Side-chain swaps in a minibinder against a bdelloid alpha/beta hydrolase

The target was an alpha/beta hydrolase fold-3 domain-containing protein from Bdelloidea.

Target sequence: MGESAGGGLSLLTIQNLISRQYAIPRCVVLVSPWTDLSSSGESYIRNRPTDVLIRPEILSWTIEQVLGDNHEQIKRDDPVYSPMFGSFERFPPMYITVGTAEVLEDDSRHVFYKAKQAGVDVTLEEGLHLAHAYPLFYSFYPEARNTLENIKKWIKEKTIH

Starting binder sequence: MSLFKQIVEVFSGIDKVFVFTMFIFDLKVHLKSLDYLAKVNPENKEKAEEAAELLKEILEEVEEYLENGDDDEELIEEVVYFFFFRT

Predicted starting complex, target first:
Amino acid sequence: MGESAGGGLSLLTIQNLISRQYAIPRCVVLVSPWTDLSSSGESYIRNRPTDVLIRPEILSWTIEQVLGDNHEQIKRDDPVYSPMFGSFERFPPMYITVGTAEVLEDDSRHVFYKAKQAGVDVTLEEGLHLAHAYPLFYSFYPEARNTLENIKKWIKEKTIH
Amino acid sequence: MSLFKQIVEVFSGIDKVFVFTMFIFDLKVHLKSLDYLAKVNPENKEKAEEAAELLKEILEEVEEYLENGDDDEELIEEVVYFFFFRT
Repeated sequence: MGESAGGGLSLLTIQNLISRQYAIPRCVVLVSPWTDLSSSGESYIRNRPTDVLIRPEILSWTIEQVLGDNHEQIKRDDPVYSPMFGSFERFPPMYITVGTAEVLEDDSRHVFYKAKQAGVDVTLEEGLHLAHAYPLFYSFYPEARNTLENIKKWIKEKTIH
Repeated sequence: MSLFKQIVEVFSGIDKVFVFTMFIFDLKVHLKSLDYLAKVNPENKEKAEEAAELLKEILEEVEEYLENGDDDEELIEEVVYFFFFRT
């Protein structure tokens, strides 16, 4: 299970495993994955008033730290940094969750549509009005617990042979 | 070679600064979420503060590792385990 930036890193790793013809996981679960360092999704503007956790300024600062001194010359939509622009061909079954209140909503939606177009078995669960990575807080409220139960059932279904 | 070792190999090929800066970002956002949850519901305050204290310790260790710049194969494997194999 990959969450937030770890979700993006999980996608990059799987894209690399496939290109090397290595073994891949039987399934992958992504929680609010950060998949587009160019911040091209409309949700970065649409959900700015509703995302109480992630501000655009911290995203920009983090990206500059990651890219280093040459950050203005580096293409942020390069698939090396932004898996949303990479290939999803031959991906394992994928479950994606995201809250509709978060700026990263479209990072998940774009990966979902691109993976679906590539023929991947992909599921997207959007938590209405919920915040970044809400399923991780399952002990705090029922919507988080419900999504976690959906994920558990899905994993069981995808790993039974 | 096991799937875990193959993931470690691929992960080790990614820029160390990229990986650990992104891990630090995730920890800081998670801490902010716990702070918010503690404030909106007093019943959750103690539980949220206990979880936050553990994460703060982890964050400090990772930030020190990144500032010192030393390679640590054990830390890389722990990060891989955290991202790909935790339950």

Every structure and outcome here came from computed predictions of the interface, and no affinity was measured.

1. The first variant combined L37F, F84M and R86V, and predicted binding was essentially unchanged. On binder helix 2, F37 lay against target F137, F140 and Y141, as leucine had. On helix 4, M84 kept phenylalanine's contacts with target S10 and T13, while position 86 remained peripheral. Both contact sites apparently accepted another large hydrophobic side chain. The starting sequence remained the working design.

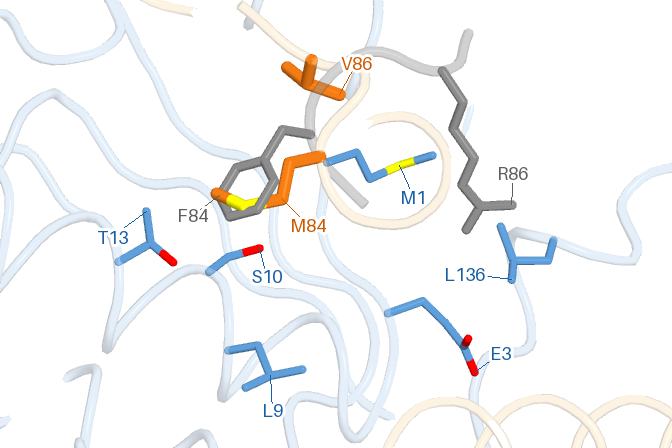
F84M and R86V near target M1, S10 and T13, with old side chains in gray, new ones in orange and target residues in blue. The close-ups each come from a single predicted structure, whose polar contacts are dashed; the text counts only contacts that most of the models share.

2. With F18Q and F83L, predicted binding became much stronger. Q18, on helix 2, kept target V66 and Y81 but gave up L9 and L12. L83, on helix 4, stayed against target G6, left L9 and formed a backbone hydrogen bond with M1. Binder V19 now reached target L9. Removing two bulky rings may have let the helices settle, though neither swap was tested alone. This became the working design.

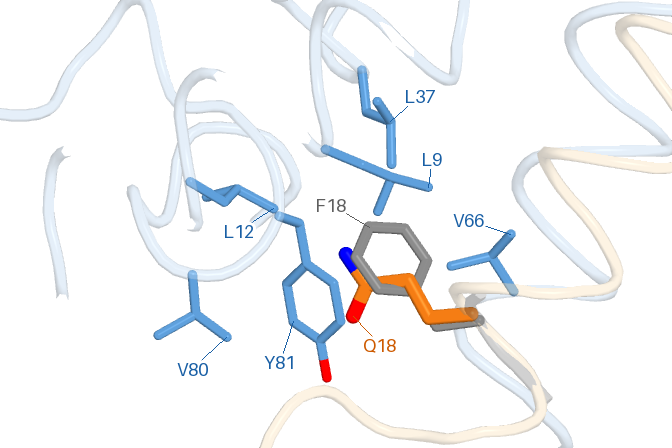
F18Q beside target L9, L12, V66 and Y81.

3. Next came K32V, N44Y and K47D, and the modelled interface deteriorated. K32 had leaned on target L53 and hydrogen-bonded to its backbone; the short, nonpolar valine only grazed it. D47, on helix 3, lost lysine's contacts with target S139 and F140, although Y44 picked up a hydrogen bond to the S139 backbone. Shortening both lysines plausibly cost useful reach. The swaps were dropped.

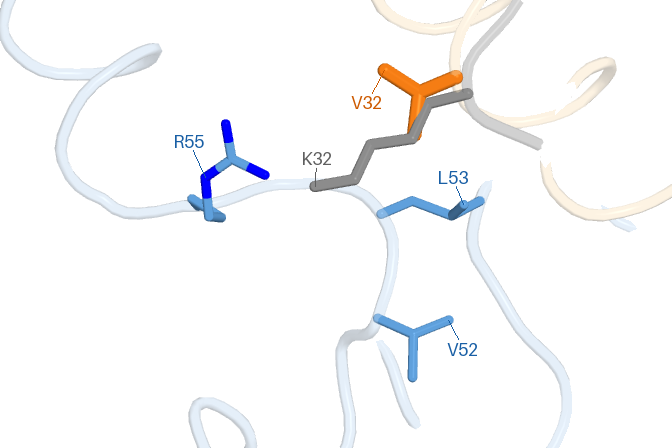
K32V beside target V52, L53 and R55.

4. V29H, N44G, F82Y and R86H gave a variant expected to be a weaker binder, and it was set aside. V29 had rested against target I54 and H132, whereas the more polar histidine made only glancing contacts. Glycine at loop position 44 had no side chain to lay on target F140. Positions 82 and 86 still just brushed target M1, so the first two swaps seemed likelier causes.

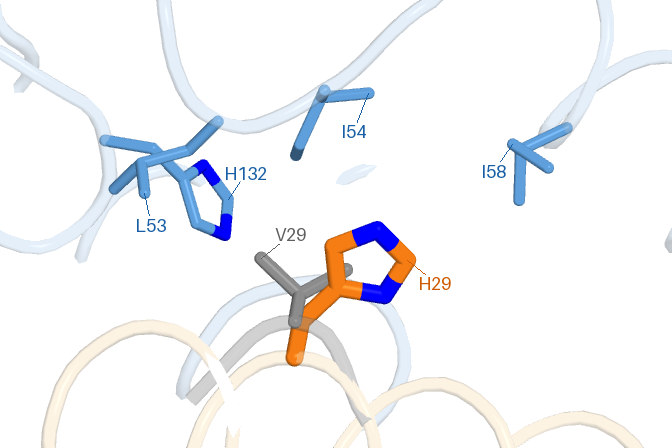
V29H among target L53, I54, I58 and H132.

5. M22L and V40K left predicted binding about where it was. In the middle of helix 2, L22 retained methionine's contacts with target A5, W34 and V66 and exchanged L37 for L9, so this greasy site appeared to accept either side chain. Position 40 stayed clear of the target. The working design was unchanged.

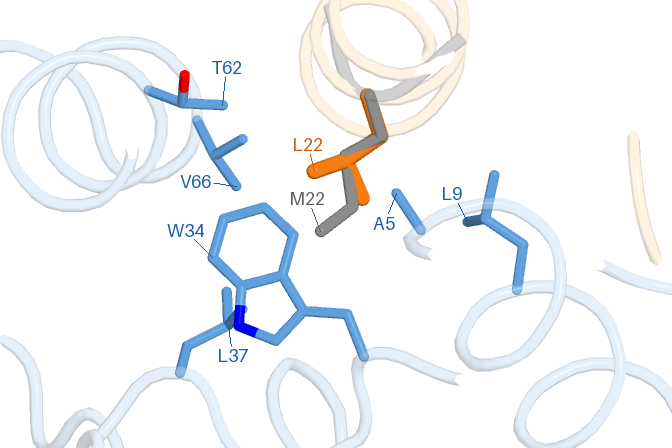
M22L among target A5, L9, W34, L37 and V66.

6. After L34I, K47R and L83P, the modelled interface deteriorated sharply, and the variant was discarded. The binder could not be placed reliably, leaving no new contacts to read. L34 had touched target F137 and F140, K47 had touched S139 and F140, and L83 had bonded to the M1 backbone. Proline tends to disrupt helices, making L83P a reasonable but unproven suspect.

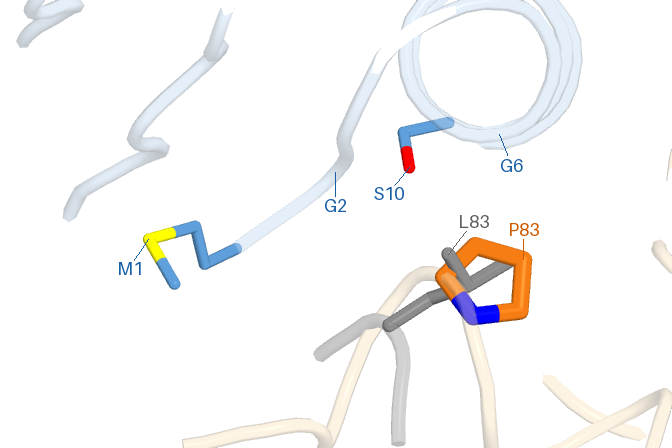
L83P near target M1, G2, G6 and S10.

7. The pair K32R and K47Y made no real difference to predicted binding and was not kept. R32, long and basic like lysine, preserved the hydrogen bond to the target L53 backbone, though it sat near the like charge of R55. Y47 stayed against target F140 without bonding to S139, suggesting that this bond was dispensable.

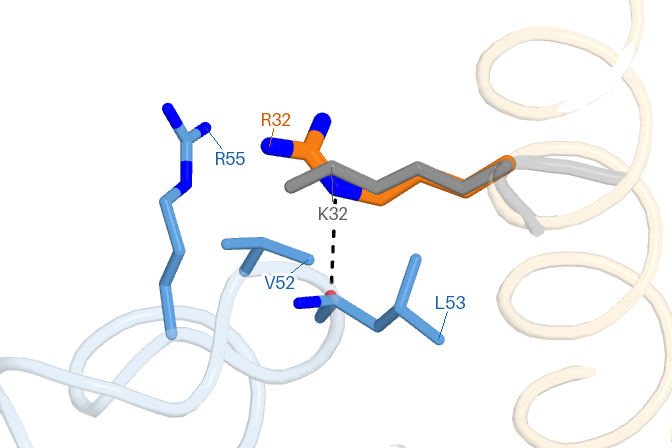
K32R beside target V52, L53 and R55.

8. Predicted binding with H30R, N44K and G69N was weaker, so the working design stood. R30, on helix 2, formed a salt bridge with target E3 but abandoned histidine's contacts with L136 and F137. K44 still touched target F140, and position 69 stayed off the interface. Binder K47 lost target S139 and F140, and binder E9 lost its salt bridge with target R20. The new charge pair apparently could not repay these losses.

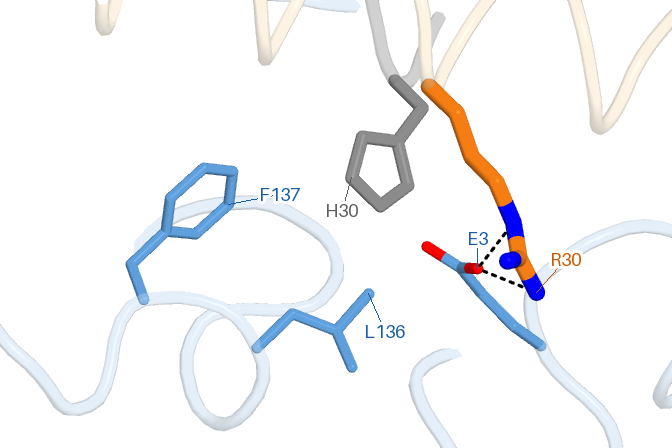
H30R with target E3, L136 and F137.

9. The variant carrying L3I, F25N and S33W was expected to be a far weaker binder and went no further. No trustworthy binding position emerged. L3 had met target A23, I24 and P25, while F25 had covered target W34, I54, I58, L59 and T62. Asparagine seemed poorly suited to that largely hydrophobic patch, but tryptophan might equally have crowded the space S33 occupied by target L53 and F137.

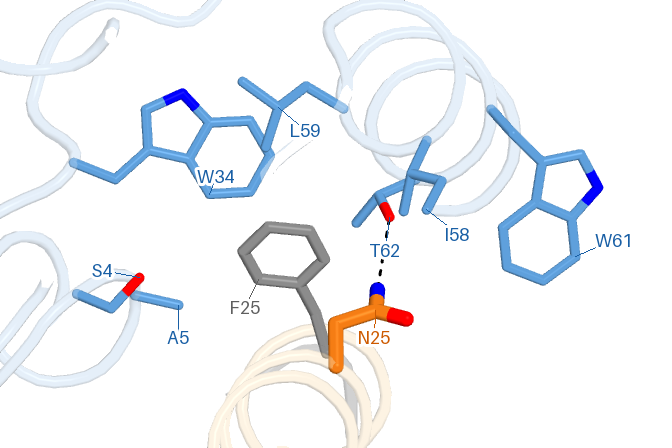
F25N near target W34, I58, L59 and T62.

10. A48R, F82L and F84V made predicted binding much weaker and were rejected. The model gave no dependable arrangement of the complex. Previously, the small A48 had sat against target F140, F82 had skimmed M1, and F84 had spanned S10, T13, I14 and P25. Either crowding by arginine or valine's short reach could have been responsible.

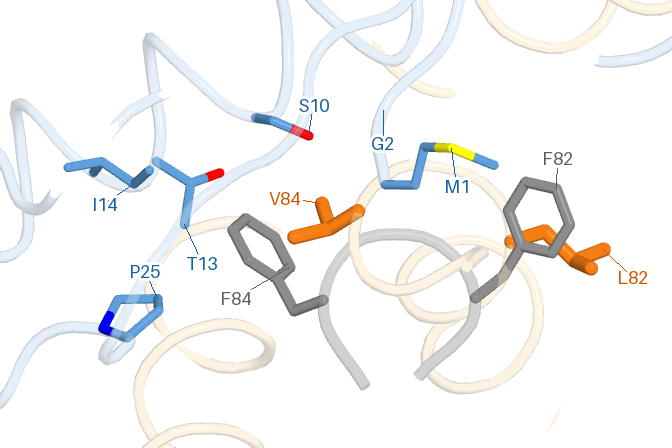
F84V and F82L, laid onto the earlier design's pose, near target M1, S10, T13, I14 and P25.

11. With I14K, V19F and D26N, the modelled interface deteriorated greatly. K14, in the loop after helix 1, lost isoleucine's light contacts with target L9, L12 and T13, and F19 met L9 less closely than valine had. N26 removed a like charge beside target E3 and hydrogen-bonded to it, but lost aspartate's bond to the G6 backbone. Helix 1 also let go of target A23 and L17. Any relief of repulsion was seemingly outweighed, and nothing carried forward.

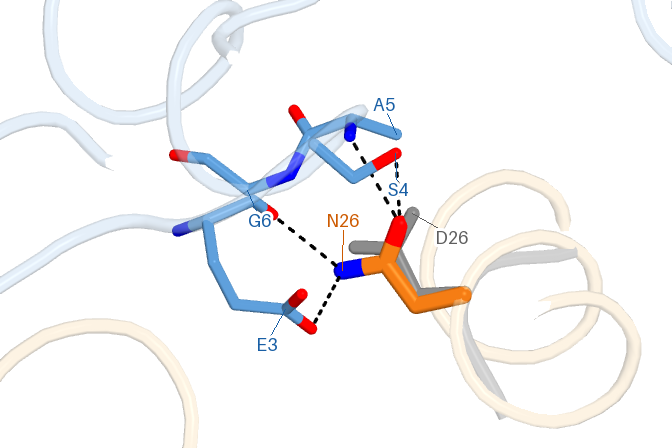
D26N beside target E3, S4, A5 and G6.

12. F11I, I14F and V17R together made predicted binding stronger. I11 gave up phenylalanine's contact with target L9 and only brushed T13. However, F14 settled against target L12, and R17, on helix 2, stretched to target Q65, V66 and G68, where valine had scarcely reached Q65. The larger side chains at 14 and 17 may have filled unused space. All three swaps entered the working design.

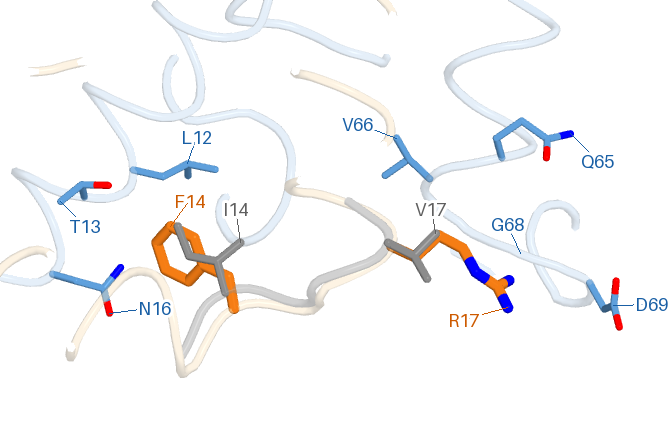
I14F and V17R with target L12, T13, N16, Q65, V66 and G68.

13. M22R, D26N, L37M and L83T yielded weaker predicted binding and were not adopted. R22 hydrogen-bonded to the backbone of target A5 and Y81 but lost methionine's hydrophobic contacts with W34, L37 and V66. N26 again lacked the bond to target G6, and T83 lost the backbone bond with M1. M37 kept leucine's contacts and added target Y141. Placing a charge in the greasy site at 22 was one plausible cost.

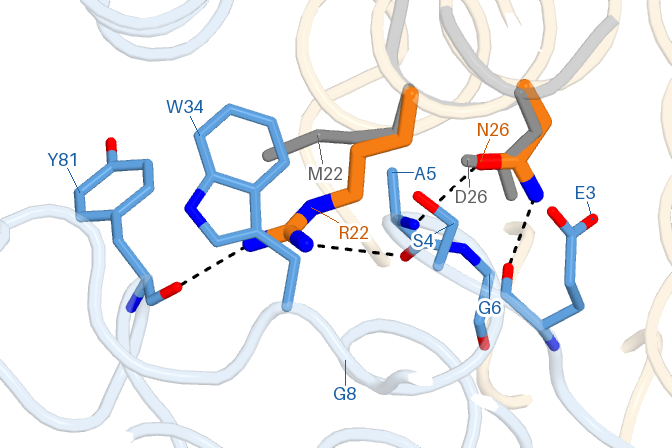
M22R and D26N near target E3, S4, A5, G6, W34 and Y81.

14. For F14S, F84T and R86Y, the modelled interface deteriorated markedly, and the working design was retained. S14 no longer reached target L12. T84 made a backbone bond with target M1 but surrendered the ring's contacts with S10, T13, I14 and P25, while Y86 lost arginine's bond to M1. The small polar replacements probably left hydrophobic surface uncovered.

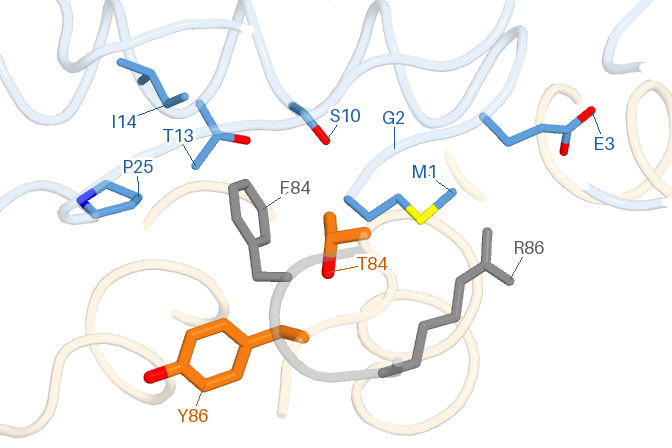
F84T and R86Y near target M1, S10, T13, I14 and P25.

15. E9D, V29I, N41F and F82E produced a variant expected to be a stronger binder. On helix 1, D9 preserved the salt bridge with target R20 and the hydrogen bond to Y22. I29 engaged target I54 and H132, which valine by then only grazed. F41 reached target F140 and Y141, where asparagine had made no lasting contact, and E82 remained marginal. The added hydrophobic contact offered a likely explanation, and all four swaps were carried forward.

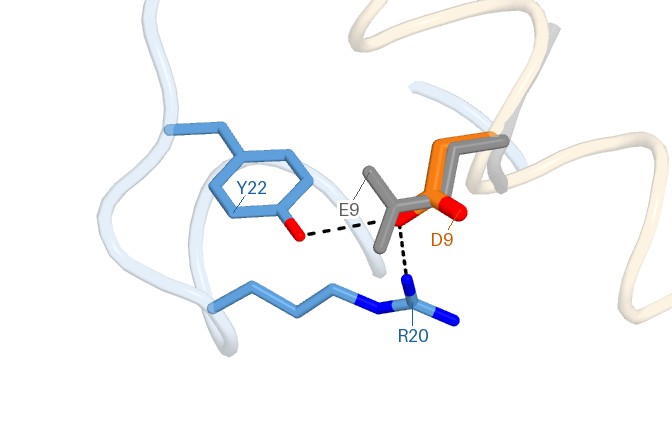
E9D with target R20 and Y22.

16. Predicted binding for I7W, Q18D and F25A was much weaker, and the variant was abandoned. W7, on helix 1, traded target L17 for L9 and T13, hydrogen-bonding to the latter. D18 still touched target V66, but A25 lost W34 and L59. The binder shifted, pulling its L3 away from target A23, I24 and P25. As in variant 9, removing the ring at 25 may have removed an anchor.

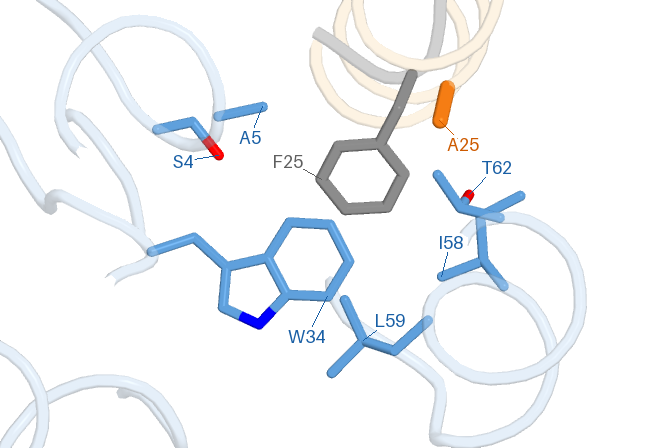
F25A near target W34, I58, L59 and T62.

17. F14L, Q18S and F84Y brought a large deterioration in the modelled interface and were left behind. L14 lost target L12 and hardly met L9. S18 added a hydrogen bond to the target V66 backbone. Y84 hydrogen-bonded to target L9, S10 and T13 but lost I14 and P25. The extra polar bonds apparently did not replace the phenylalanines' nonpolar contacts.

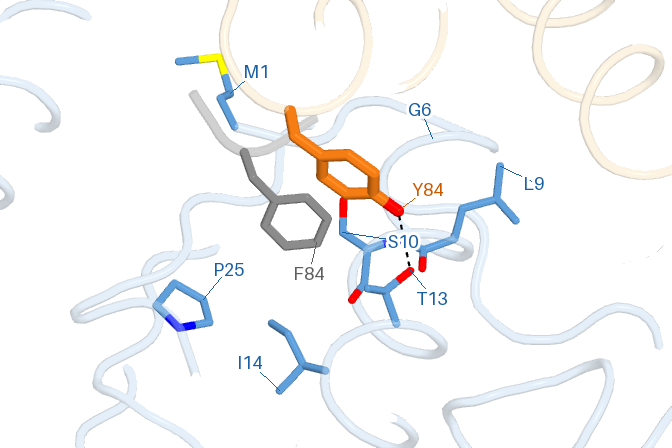
F84Y among target L9, S10, T13, I14 and P25.

18. With V40K, D70G and T87I, the modelled interface improved. The terminal I87 reached target I155, whereas threonine had had no stable partner, and binder R86 gained a backbone bond with target M1. Positions 40 and 70 stayed off the target. V40K had also appeared in the neutral variant 5, so the new hydrophobic contact seemed the simplest explanation, though an indirect effect of D70G remained possible. This became the working design.

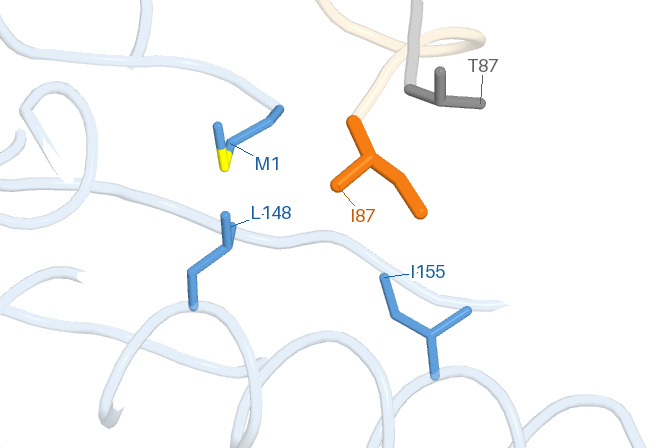
T87I near target M1, L148 and I155.

The best design overall was variant 18, which accumulated the swaps from variants 2, 12, 15 and 18. Its interface was modelled with confidence, and its predicted binding was much stronger than at the start.

Final binder sequence: MSLFKQIVDVISGFDKRQVFTMFIFDLKIHLKSLDYLAKKFPENKEKAEEAAELLKEILEEVEEYLENGGDDEELIEEVVYELFFRI

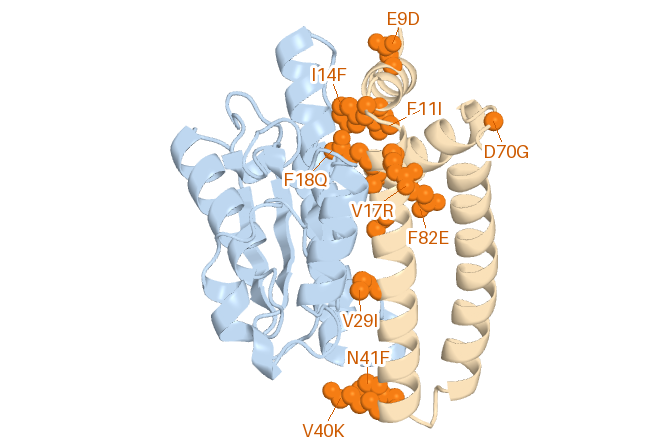
The whole final complex, with the target in pale blue, the binder in pale orange and side chains that differ from the start as orange spheres.

For this target, the predictions favored broad hydrophobic coverage, though every position was changed in company with others. Binder helix 2 carried much of the interface, with methionine or leucine at 22 and phenylalanine at 25 near target W34, isoleucine at 29 against target I54, and L34, L37 and F41 around target F137 and F140. On the other side, the favored designs had phenylalanine at 14 against target L9 and L12, leucine at 83, a large nonpolar residue at 84 by target S10 and T13, and isoleucine at 87. Binder L3 and V10 held helix 1 against the target.

The favored polar residues were an acid at 9 facing target R20, glutamine at 18, aspartate at 26 by target S4, A5 and G6, a long basic side chain at 32, and asparagine at 44. The predictions argued against small or polar replacements at 14, 25 and 84, arginine at 22 or 30, proline in helix 4, and giving up hydrophobic contact to gain a hydrogen bond or salt bridge.